Interviewer: The target is a eukaryotic ACB domain-containing protein: MPKTFEEAAAAIKDWNPTNQPSNDDKLTIYALYKQATVGDNNTPRPGMFDLTGKAKHDAWTAKKGLSQEDAKAAYVAEVERQMSVYQ

The starting antibody Fv, numbered sequentially along each chain, is: VH: EVQLVESGGGLVQPGRSLKLSCLASGSSLSNFNAKWIRQAPGKGLEWVASINNDGSEIYYADTVKGRFTISRDNARNTLYLQMTSLRSEDTALYYCAALDVGRVFDAQEFWGPGTVVTVSS VL: EIVLTQSPTTMAASPGEKVTLNCLASSSVNTITWYQQKSGASPKLWIYGTSNLASGVPNRFSGSGSGTSYSLAISSMEAEDVATYYCLHEGPDSPQTFGAGTKLELK

Computed backbone of the complex, before any changes:
């Protein structure tokens, strides 16, 4: 079933599968969401004692150049993929 | 269990030098980003210096830049702080702390009990 | 440079009371880390990434905030929570800035 970006974002908010997504899959959803809603990452990179923040920052930075519309489409596809894999 | 133990503190006169050591056990220090944090008597925490796991990134507080050198010897599982041109303001308990670089989403940070440095004329 | 202002400087709470400790940044930051230090002991990582509890931290603790205003909350004070709590910000080139701390006492 196709979903809009807004529907996919709402679905993720309360999604709590028994099998939790891998850390890489969590970062992919985060990065696509940020690219879709903000665009390219222009924030400073976090330092060596904020490992979670650094990983999030780098994942978002790797999406640089993806248009907000293409990021929205990729986000919807990735949400659907993860919800089919993790139950 | 990862443990950190600092040593090398003592009483010294202003202008002298000390070298602090922080020996890690229970894991290889090469898995850790490390830092020195100090606490003057009755005061809060003050960052001194940081070094990443392979030693390629090193940062110093402005108050110690040019006088202190952080280094690591991963083969000996030891972190160092070489302190020169010591001042009374450097008097503190010096902690080493280390963050496991493999634990990105469930941060695990270890602290030693500290070693006392007293700089007094 | 970012300055972290912790308030109150000292706070007393009775067992069972809700406690809120504040950390105000001089300009917007992305995350705040909290440390707990008991008298005579080394600091312990308590809350990282603003809201994530470190291993072994009781669920009565929480962290929140965004922009310039951050807090650590205890839903129900216990005697073992007596400590000084420090907030920390790590800058983009890995300088670390601590707040001056809030001393939490049992009333």
């Amino acid at each position: 079933m196709p979903k809009t970006f807004e529907e996919a974002a709402a679905a993720i908010k309360d999604w709590n599968p028994t099998n939790q997504p891998s850390n890489d899959d969590k970062l992919t959803i985060y990065a696509l969401y940020k690219q879709a809603t903000v665009g390219d990452n222009n924030t400073p990179r976090p330092g060596m004692f904020d490992l979670t923040g650094k990983a999030k920052h780098d994942a978002w930075t790797a999406k640089k150049g993806l248009s907000q519309e293409d990021a929205k489409a990729a986000y919807v596809a990735e949400v659907e993929r993860q919800m089919s894999v993790y139950q | 269990e990862v443990q950190l133990v600092e040593s090398g503190g003592g009483l010294v006169q202003p202008g002298r030098s000390l070298k602090l050591s922080c020996l890690a056990s229970g894991s290889s220090l090469s898995n850790f980003n490390a830092k020195w944090i100090r606490q003057a008597p009755g005061k809060g925490l003050e960052w001194v210096a940081s070094i990443n796991n392979d030693g390629s990134e090193i940062y110093y507080a402005d108050t110690v830049k040019g006088r202190f050198t952080i280094s690591r010897d991963n083969a000996r599982n030891t972190l160092y702080l070489q302190m020169t041109s010591l001042r009374s303001e450097d008097t503190a308990l010096y902690y080493c702390a280390a963050l496991d670089v493999g634990r990105v989403f469930d941060a695990q940070e270890f602290w030693g009990p500290g070693t006392v440095v007293t700089v007094s004329s | 440079e970012i300055v972290l202002t912790q308030s109150p400087t000292t706070m007393a709470a009775s067992p069972g009371e809700k406690v809120t400790l504040n950390c105000l940044a001089s300009s917007s930051v992305n995350t705040i880390t909290w440390y707990q230090q008991k008298s005579g002991a080394s600091p312990k990582l308590w809350i990282y990434g603003t809201s994530n509890l470190a291993s072994g931290v009781p669920n009565r603790f929480s962290g929140s905030g965004s922009g310039t205003s951050y807090s650590l909350a205890i839903s129900s004070m216990e005697a073992e929570d007596v400590a000084t709590y420090y907030c920390l910000h790590e800058g983009p080139d890995s300088p670390q800035t601590f707040g001056a701390g809030t001393k939490l006492e049992l009333k």

Designer: All structures and binding changes here are computed, reflecting how a structure prediction model rates each variant's interface.

Interviewer: With H: marking the heavy chain, L: the light and no prefix the target, what does H:N33H + H:V104K + L:P92S do?

Designer: H:N33 touches M48 and F49 and hydrogen-bonds to M48's backbone. H:V104 contacts L51 and bonds through its backbone to T52, while L:P92 rests against P44. The modelled interface deteriorates sharply, leaving no reliable pose to interpret.

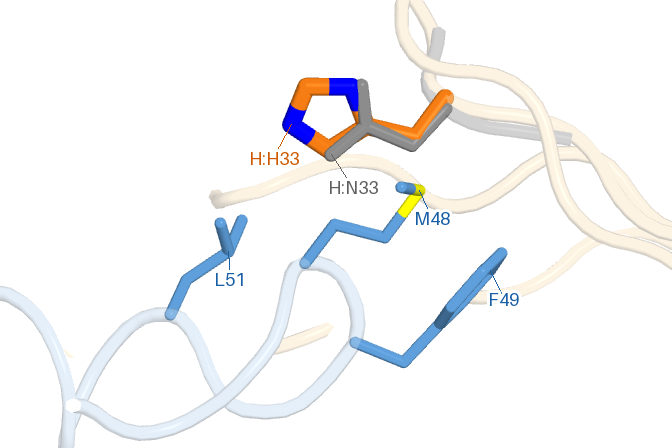
H:N33H near M48, F49 and L51, overlaid on the earlier pose, with the old side chain gray, the new orange and target residues blue. Each close-up shows one of several predicted models, with close polar atoms joined by dashes; the discussion ignores those that don't recur across predictions.

Interviewer: And just H:N33H + L:P92S?

Designer: The same residues beside M48, F49 and P44 change. Binding is again far less likely, by the model, and the pose is uncertain, so the loss doesn't require H:V104K.

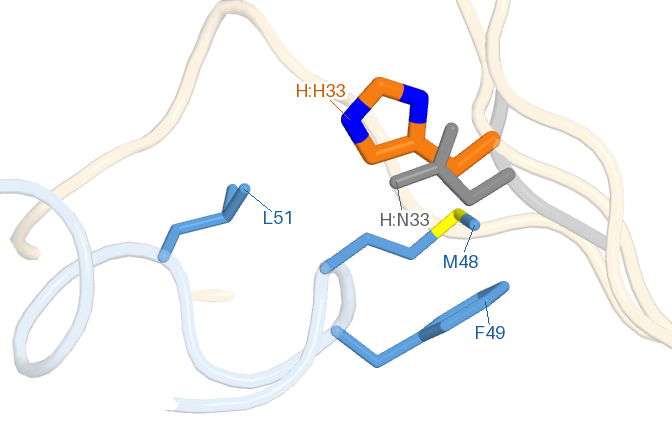
H:N33H beside M48, F49 and L51.

Interviewer: What about H:N33H + H:G102R + H:A107I?

Designer: Unlike H:N33, neither H:G102 nor H:A107 steadily touches the target. Predicted affinity increases, and this becomes the working design. H:H33 keeps M48 and F49 without the hydrogen bond, H:R102 makes no lasting contact, and H:I107 reaches L51. That added hydrophobic contact may help, though it isn't tested alone.

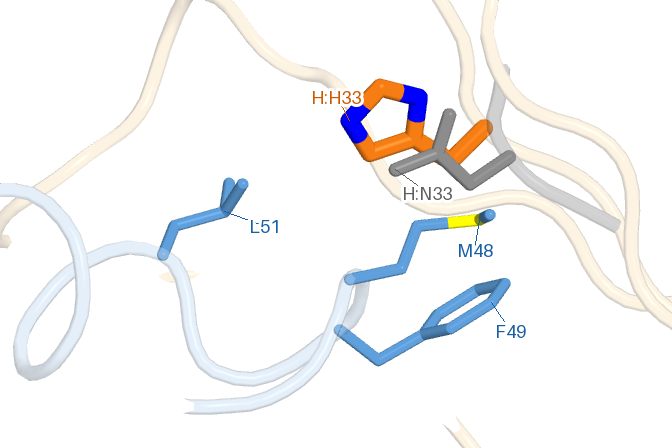
H:N33H with M48, F49 and L51.

Interviewer: How does H:D100S + H:I107E fare?

Designer: H:D100 grazes L51, and H:I107 sits against it. The modelled interface deteriorates. H:E107 hydrogen-bonds to L51's backbone and T52, but lies near the likewise negative D50, and H:V104's backbone bond moves from T52 to N23. Repulsion may outweigh the new bonds.

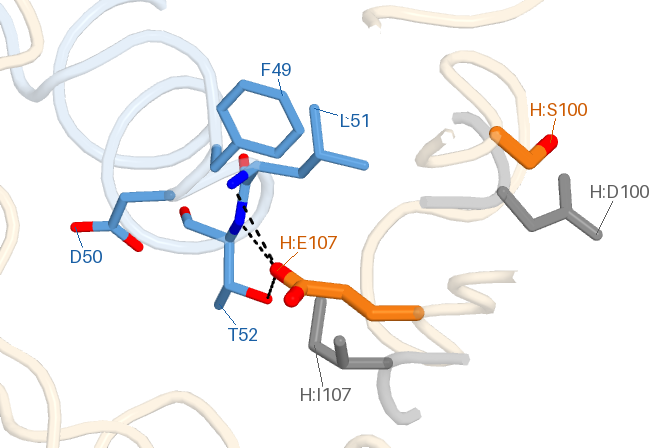
H:I107E and H:D100S near F49, D50, L51 and T52.

Interviewer: And H:V101W + H:F105I?

Designer: H:V101 skims L51, while H:F105 lies against N23, L27 and T52. Predicted affinity decreases steeply. Without a dependable pose, the added bulk and the lost ring are both suspects.

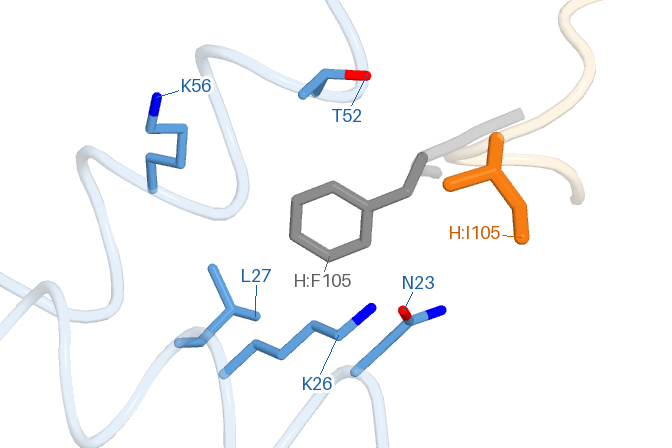
H:F105I near N23, K26, L27, T52 and K56.

Interviewer: What happens with H:L99I + L:T31K?

Designer: H:L99 contacts F49 and L51, and L:T31 only brushes D50 in the working design. The modelled interface improves, so both mutations carry forward. H:I99 keeps the same hydrophobic partners, L:K31 forms a salt bridge with D50, and H:F105 adds K26. The charge pairing is a plausible cause, though not isolated.

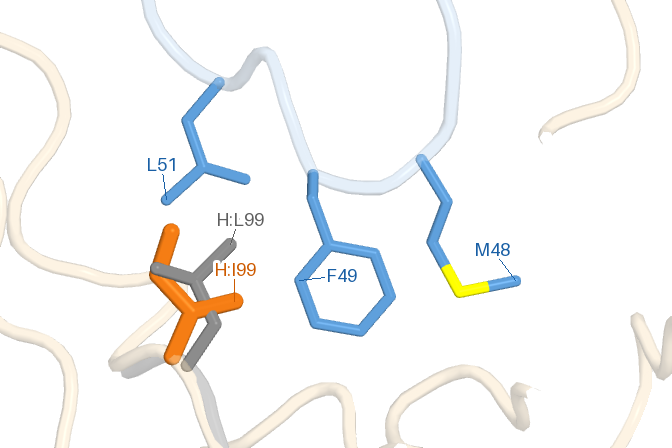
H:L99I beside M48, F49 and L51.

Interviewer: What of H:Y59R + H:F105L + L:P92I?

Designer: H:Y59 rests on M48, H:F105 spans N23, K26, L27 and T52, and L:P92 meets P44. This design is much less likely to bind, by the model. L:I92 keeps P44, but H:R59 leaves M48 and H:L105 loses L27 and T52. Giving up aromatic packing probably contributes.

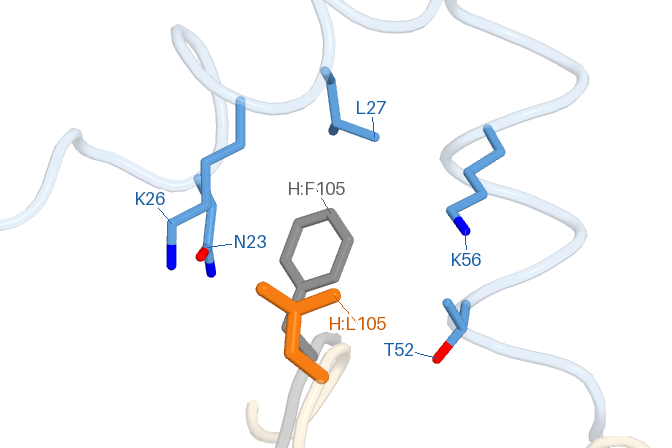
H:F105L near N23, K26, L27, T52 and K56.

Interviewer: And L:P92S + L:P95V?

Designer: L:P92 contacts P44, while L:P95 has no steady target partner. Predicted affinity increases, making this the working design. L:S92 lightly brushes P44 through G47, and L:V95 still has no partner, so contacts don't explain the gain. Removing prolines may let the loop settle differently. L:P92S accompanied large losses earlier, so its effect may depend on the other mutations.

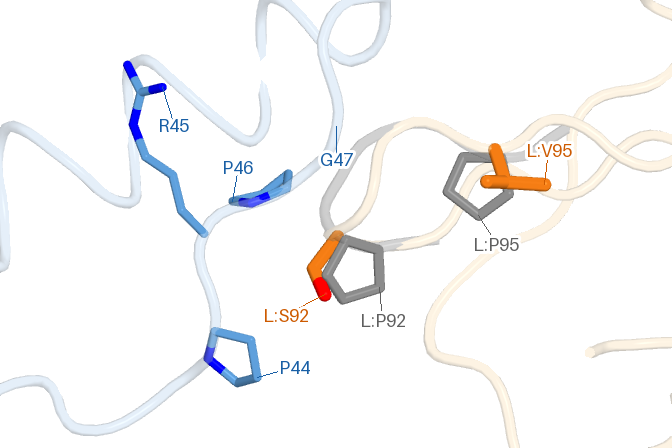
L:P92S and L:P95V with P44, R45, P46 and G47.

Interviewer: How about H:I99W + H:R102T + L:S94Y?

Designer: H:I99 touches F49 and L51, H:R102 grazes N23, and L:S94 hydrogen-bonds to M48's backbone. The modelled interface deteriorates badly. H:W99 loses L51, L:Y94 trades its hydrogen bond for contact with G47, and L:E90 loses its bond to D50's backbone. The large rings may displace the target's loop.

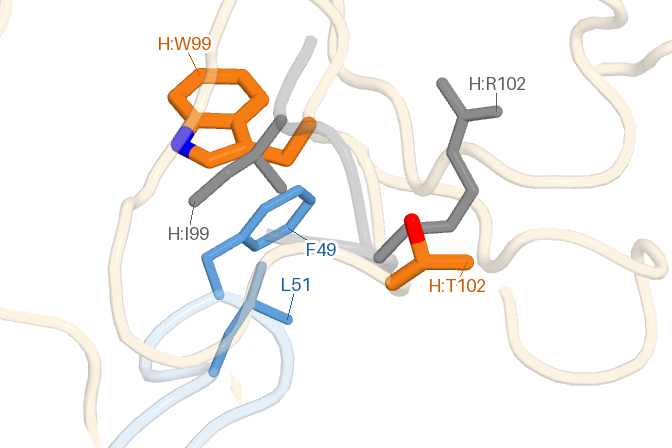
H:I99W and H:R102T with F49 and L51.

Interviewer: What does H:N52P + L:E90D do?

Designer: H:N52 contacts M48. L:E90 lies against G47 and F49 and hydrogen-bonds to the backbone of M48, F49 and D50. Predicted affinity decreases. H:P52 keeps its contact, but L:D90 loses the M48 bond. Aspartate may be too short to span that backbone, although proline could also strain its own loop.

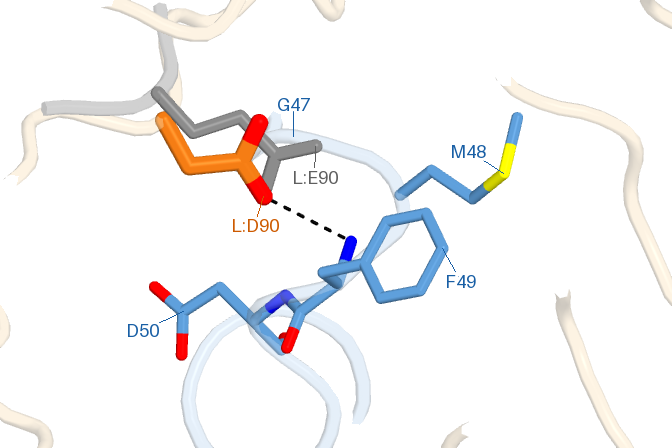
L:E90D beside G47, M48, F49 and D50.

Interviewer: And H:F105R + L:S92Q?

Designer: H:F105 covers N23, K26, L27 and T52, while L:S92 skims P44 through G47. By the model, binding becomes far less likely. L:Q92 touches P44. H:R105 hydrogen-bonds to N23, but gives up the ring's other packing and brings positive charge near K26, probably an unfavorable exchange.

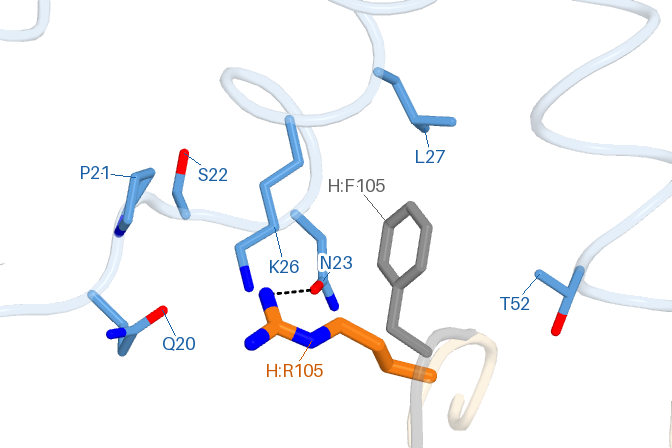
H:F105R near Q20 through N23, K26, L27 and T52.

Interviewer: What about H:I51V + H:I107V + L:G91D?

Designer: H:I51 and L:G91 have only glancing contact with M48 and G47 respectively, and H:I107 leans on L51. Predicted affinity is essentially unchanged, and the working design stays. H:V107 leaves L51 and just grazes T52, while the other contacts remain faint. The L51 contact from H:107 therefore seems dispensable here.

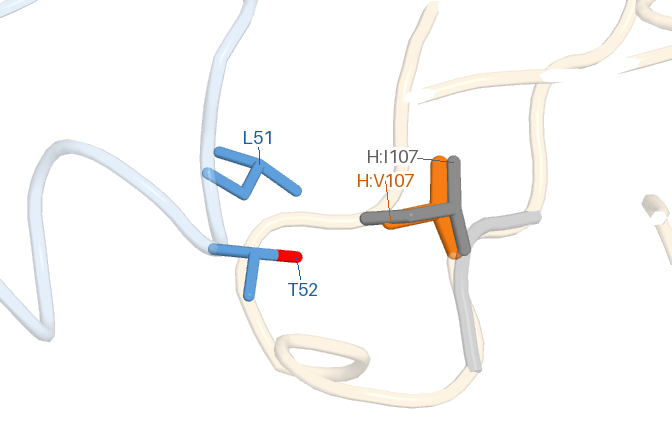
H:I107V beside L51 and T52.

Interviewer: How does H:S50R + H:D100T turn out?

Designer: H:S50 nestles against M48, and H:D100 brushes L51. The modelled interface deteriorates greatly, with no trustworthy pose. Arginine may crowd M48, but there are no contacts to confirm that.

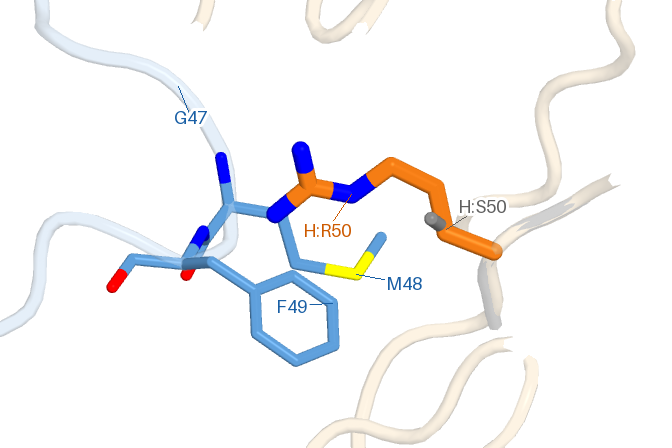
H:S50R near G47, M48 and F49, overlaid on the earlier pose.

Interviewer: And H:I51V + H:F105V?

Designer: H:I51 grazes M48, and H:F105 contacts N23, K26, L27 and T52. Predicted affinity decreases. H:V51 still grazes M48, but H:V105 retains only N23. Since H:I51V appeared in a neutral design, the missing ring is the likelier cause.

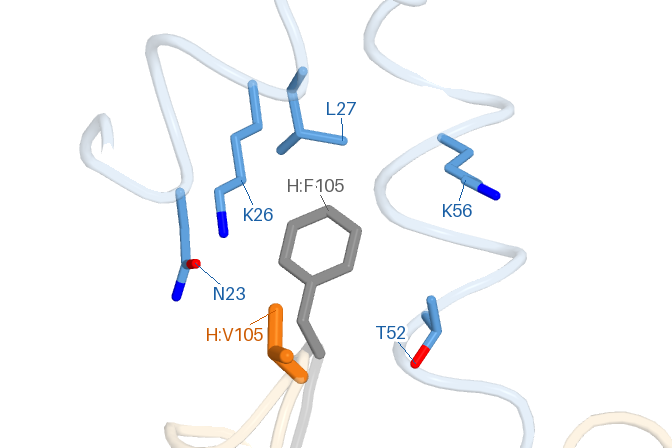
H:F105V near N23, K26, L27, T52 and K56.

Interviewer: What comes of L:K31Y + L:S94A?

Designer: L:K31 makes the salt bridge to D50, and L:S94 bonds to M48's backbone. The result is less likely to bind, by the model. L:Y31 touches and hydrogen-bonds to D50 but lacks the charge, while L:A94, with no hydroxyl, loses contact. Either loss could matter.

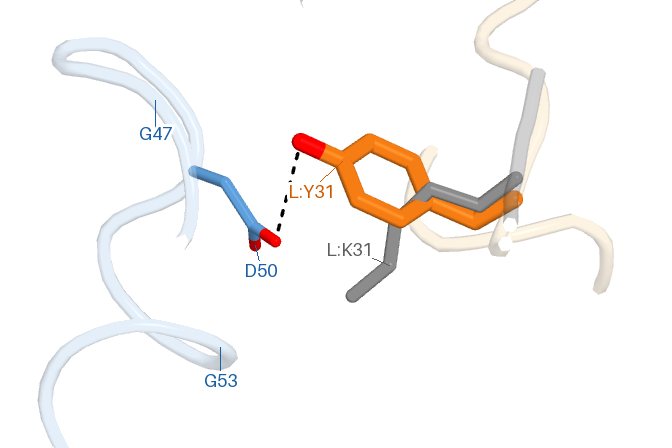
L:K31Y near G47, D50 and G53.

Interviewer: And H:I51Y + H:I99G + L:S94F?

Designer: H:I51 skims M48, H:I99 contacts F49 and L51, and L:S94 holds M48's backbone. Predicted affinity decreases sharply. H:G99 loses L51 and scarcely reaches F49. L:F94 touches R45, G47 and M48 without the hydrogen bond, and L:E90 again loses D50's backbone. The new ring apparently cannot make up for the lost packing and bonds.

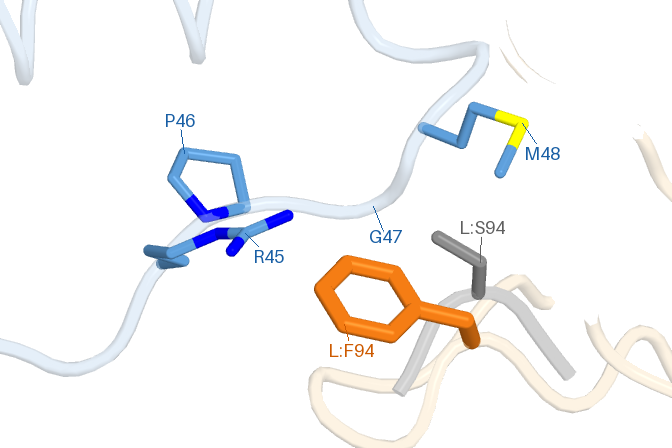
L:S94F beside R45, P46, G47 and M48.

Interviewer: What about H:H33N + H:I51V?

Designer: H:H33 rests against M48 and F49, and H:I51 brushes M48. The modelled interface holds about level, so neither mutation is adopted. H:N33 keeps both partners and regains its bond to M48's backbone. Either residue seems acceptable at H:33.

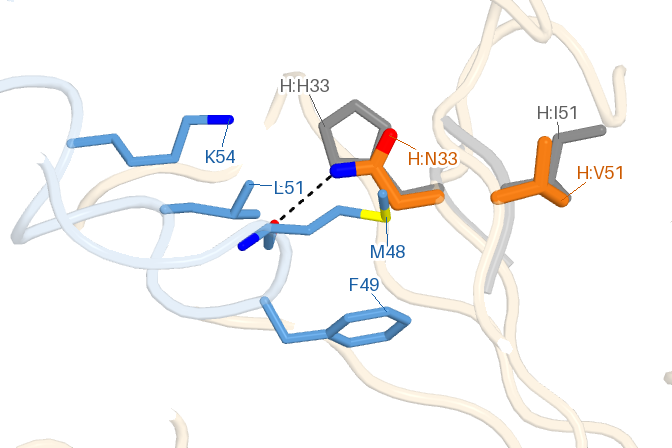
H:H33N and H:I51V with M48, F49, L51 and K54.

Interviewer: Which design is best overall?

Designer: It is H:N33H + H:L99I + H:G102R + H:A107I + L:T31K + L:P92S + L:P95V, with a confidently modelled interface and predicted affinity far above the start: VH: EVQLVESGGGLVQPGRSLKLSCLASGSSLSNFHAKWIRQAPGKGLEWVASINNDGSEIYYADTVKGRFTISRDNARNTLYLQMTSLRSEDTALYYCAAIDVRRVFDIQEFWGPGTVVTVSS VL: EIVLTQSPTTMAASPGEKVTLNCLASSSVNKITWYQQKSGASPKLWIYGTSNLASGVPNRFSGSGSGTSYSLAISSMEAEDVATYYCLHEGSDSVQTFGAGTKLELK

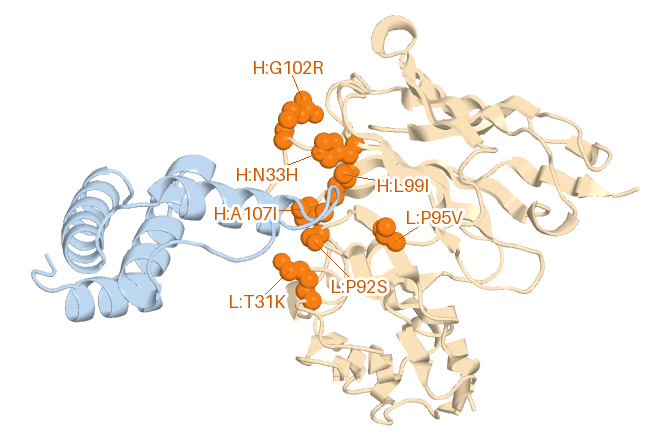
The whole final complex, with the target pale blue, the binder pale orange and side chains that differ from the start as orange spheres.

Interviewer: What does this target want from a binder?

Designer: The predictions favor a close fit around the loop from G47 to D50. M48 and F49 are cradled by histidine or asparagine at H:33, with H:K35, a small H:S50, H:N52 and an aromatic H:Y59. A medium-sized aliphatic residue at H:99 bridges F49 and L51. The loop's backbone takes hydrogen bonds from glutamate at L:90 and serine at L:94, and D50 pairs with lysine at L:31. On the neighboring helices, phenylalanine at H:105 spans N23, K26, L27 and T52, and every design replacing it fares worse.

The predictions argue against negative charge near D50's side chain, positive charge near K26, arginine at H:50, rings at L:94, and tryptophan or glycine at H:99. Because these mutations come in combinations, each individual preference remains an inference.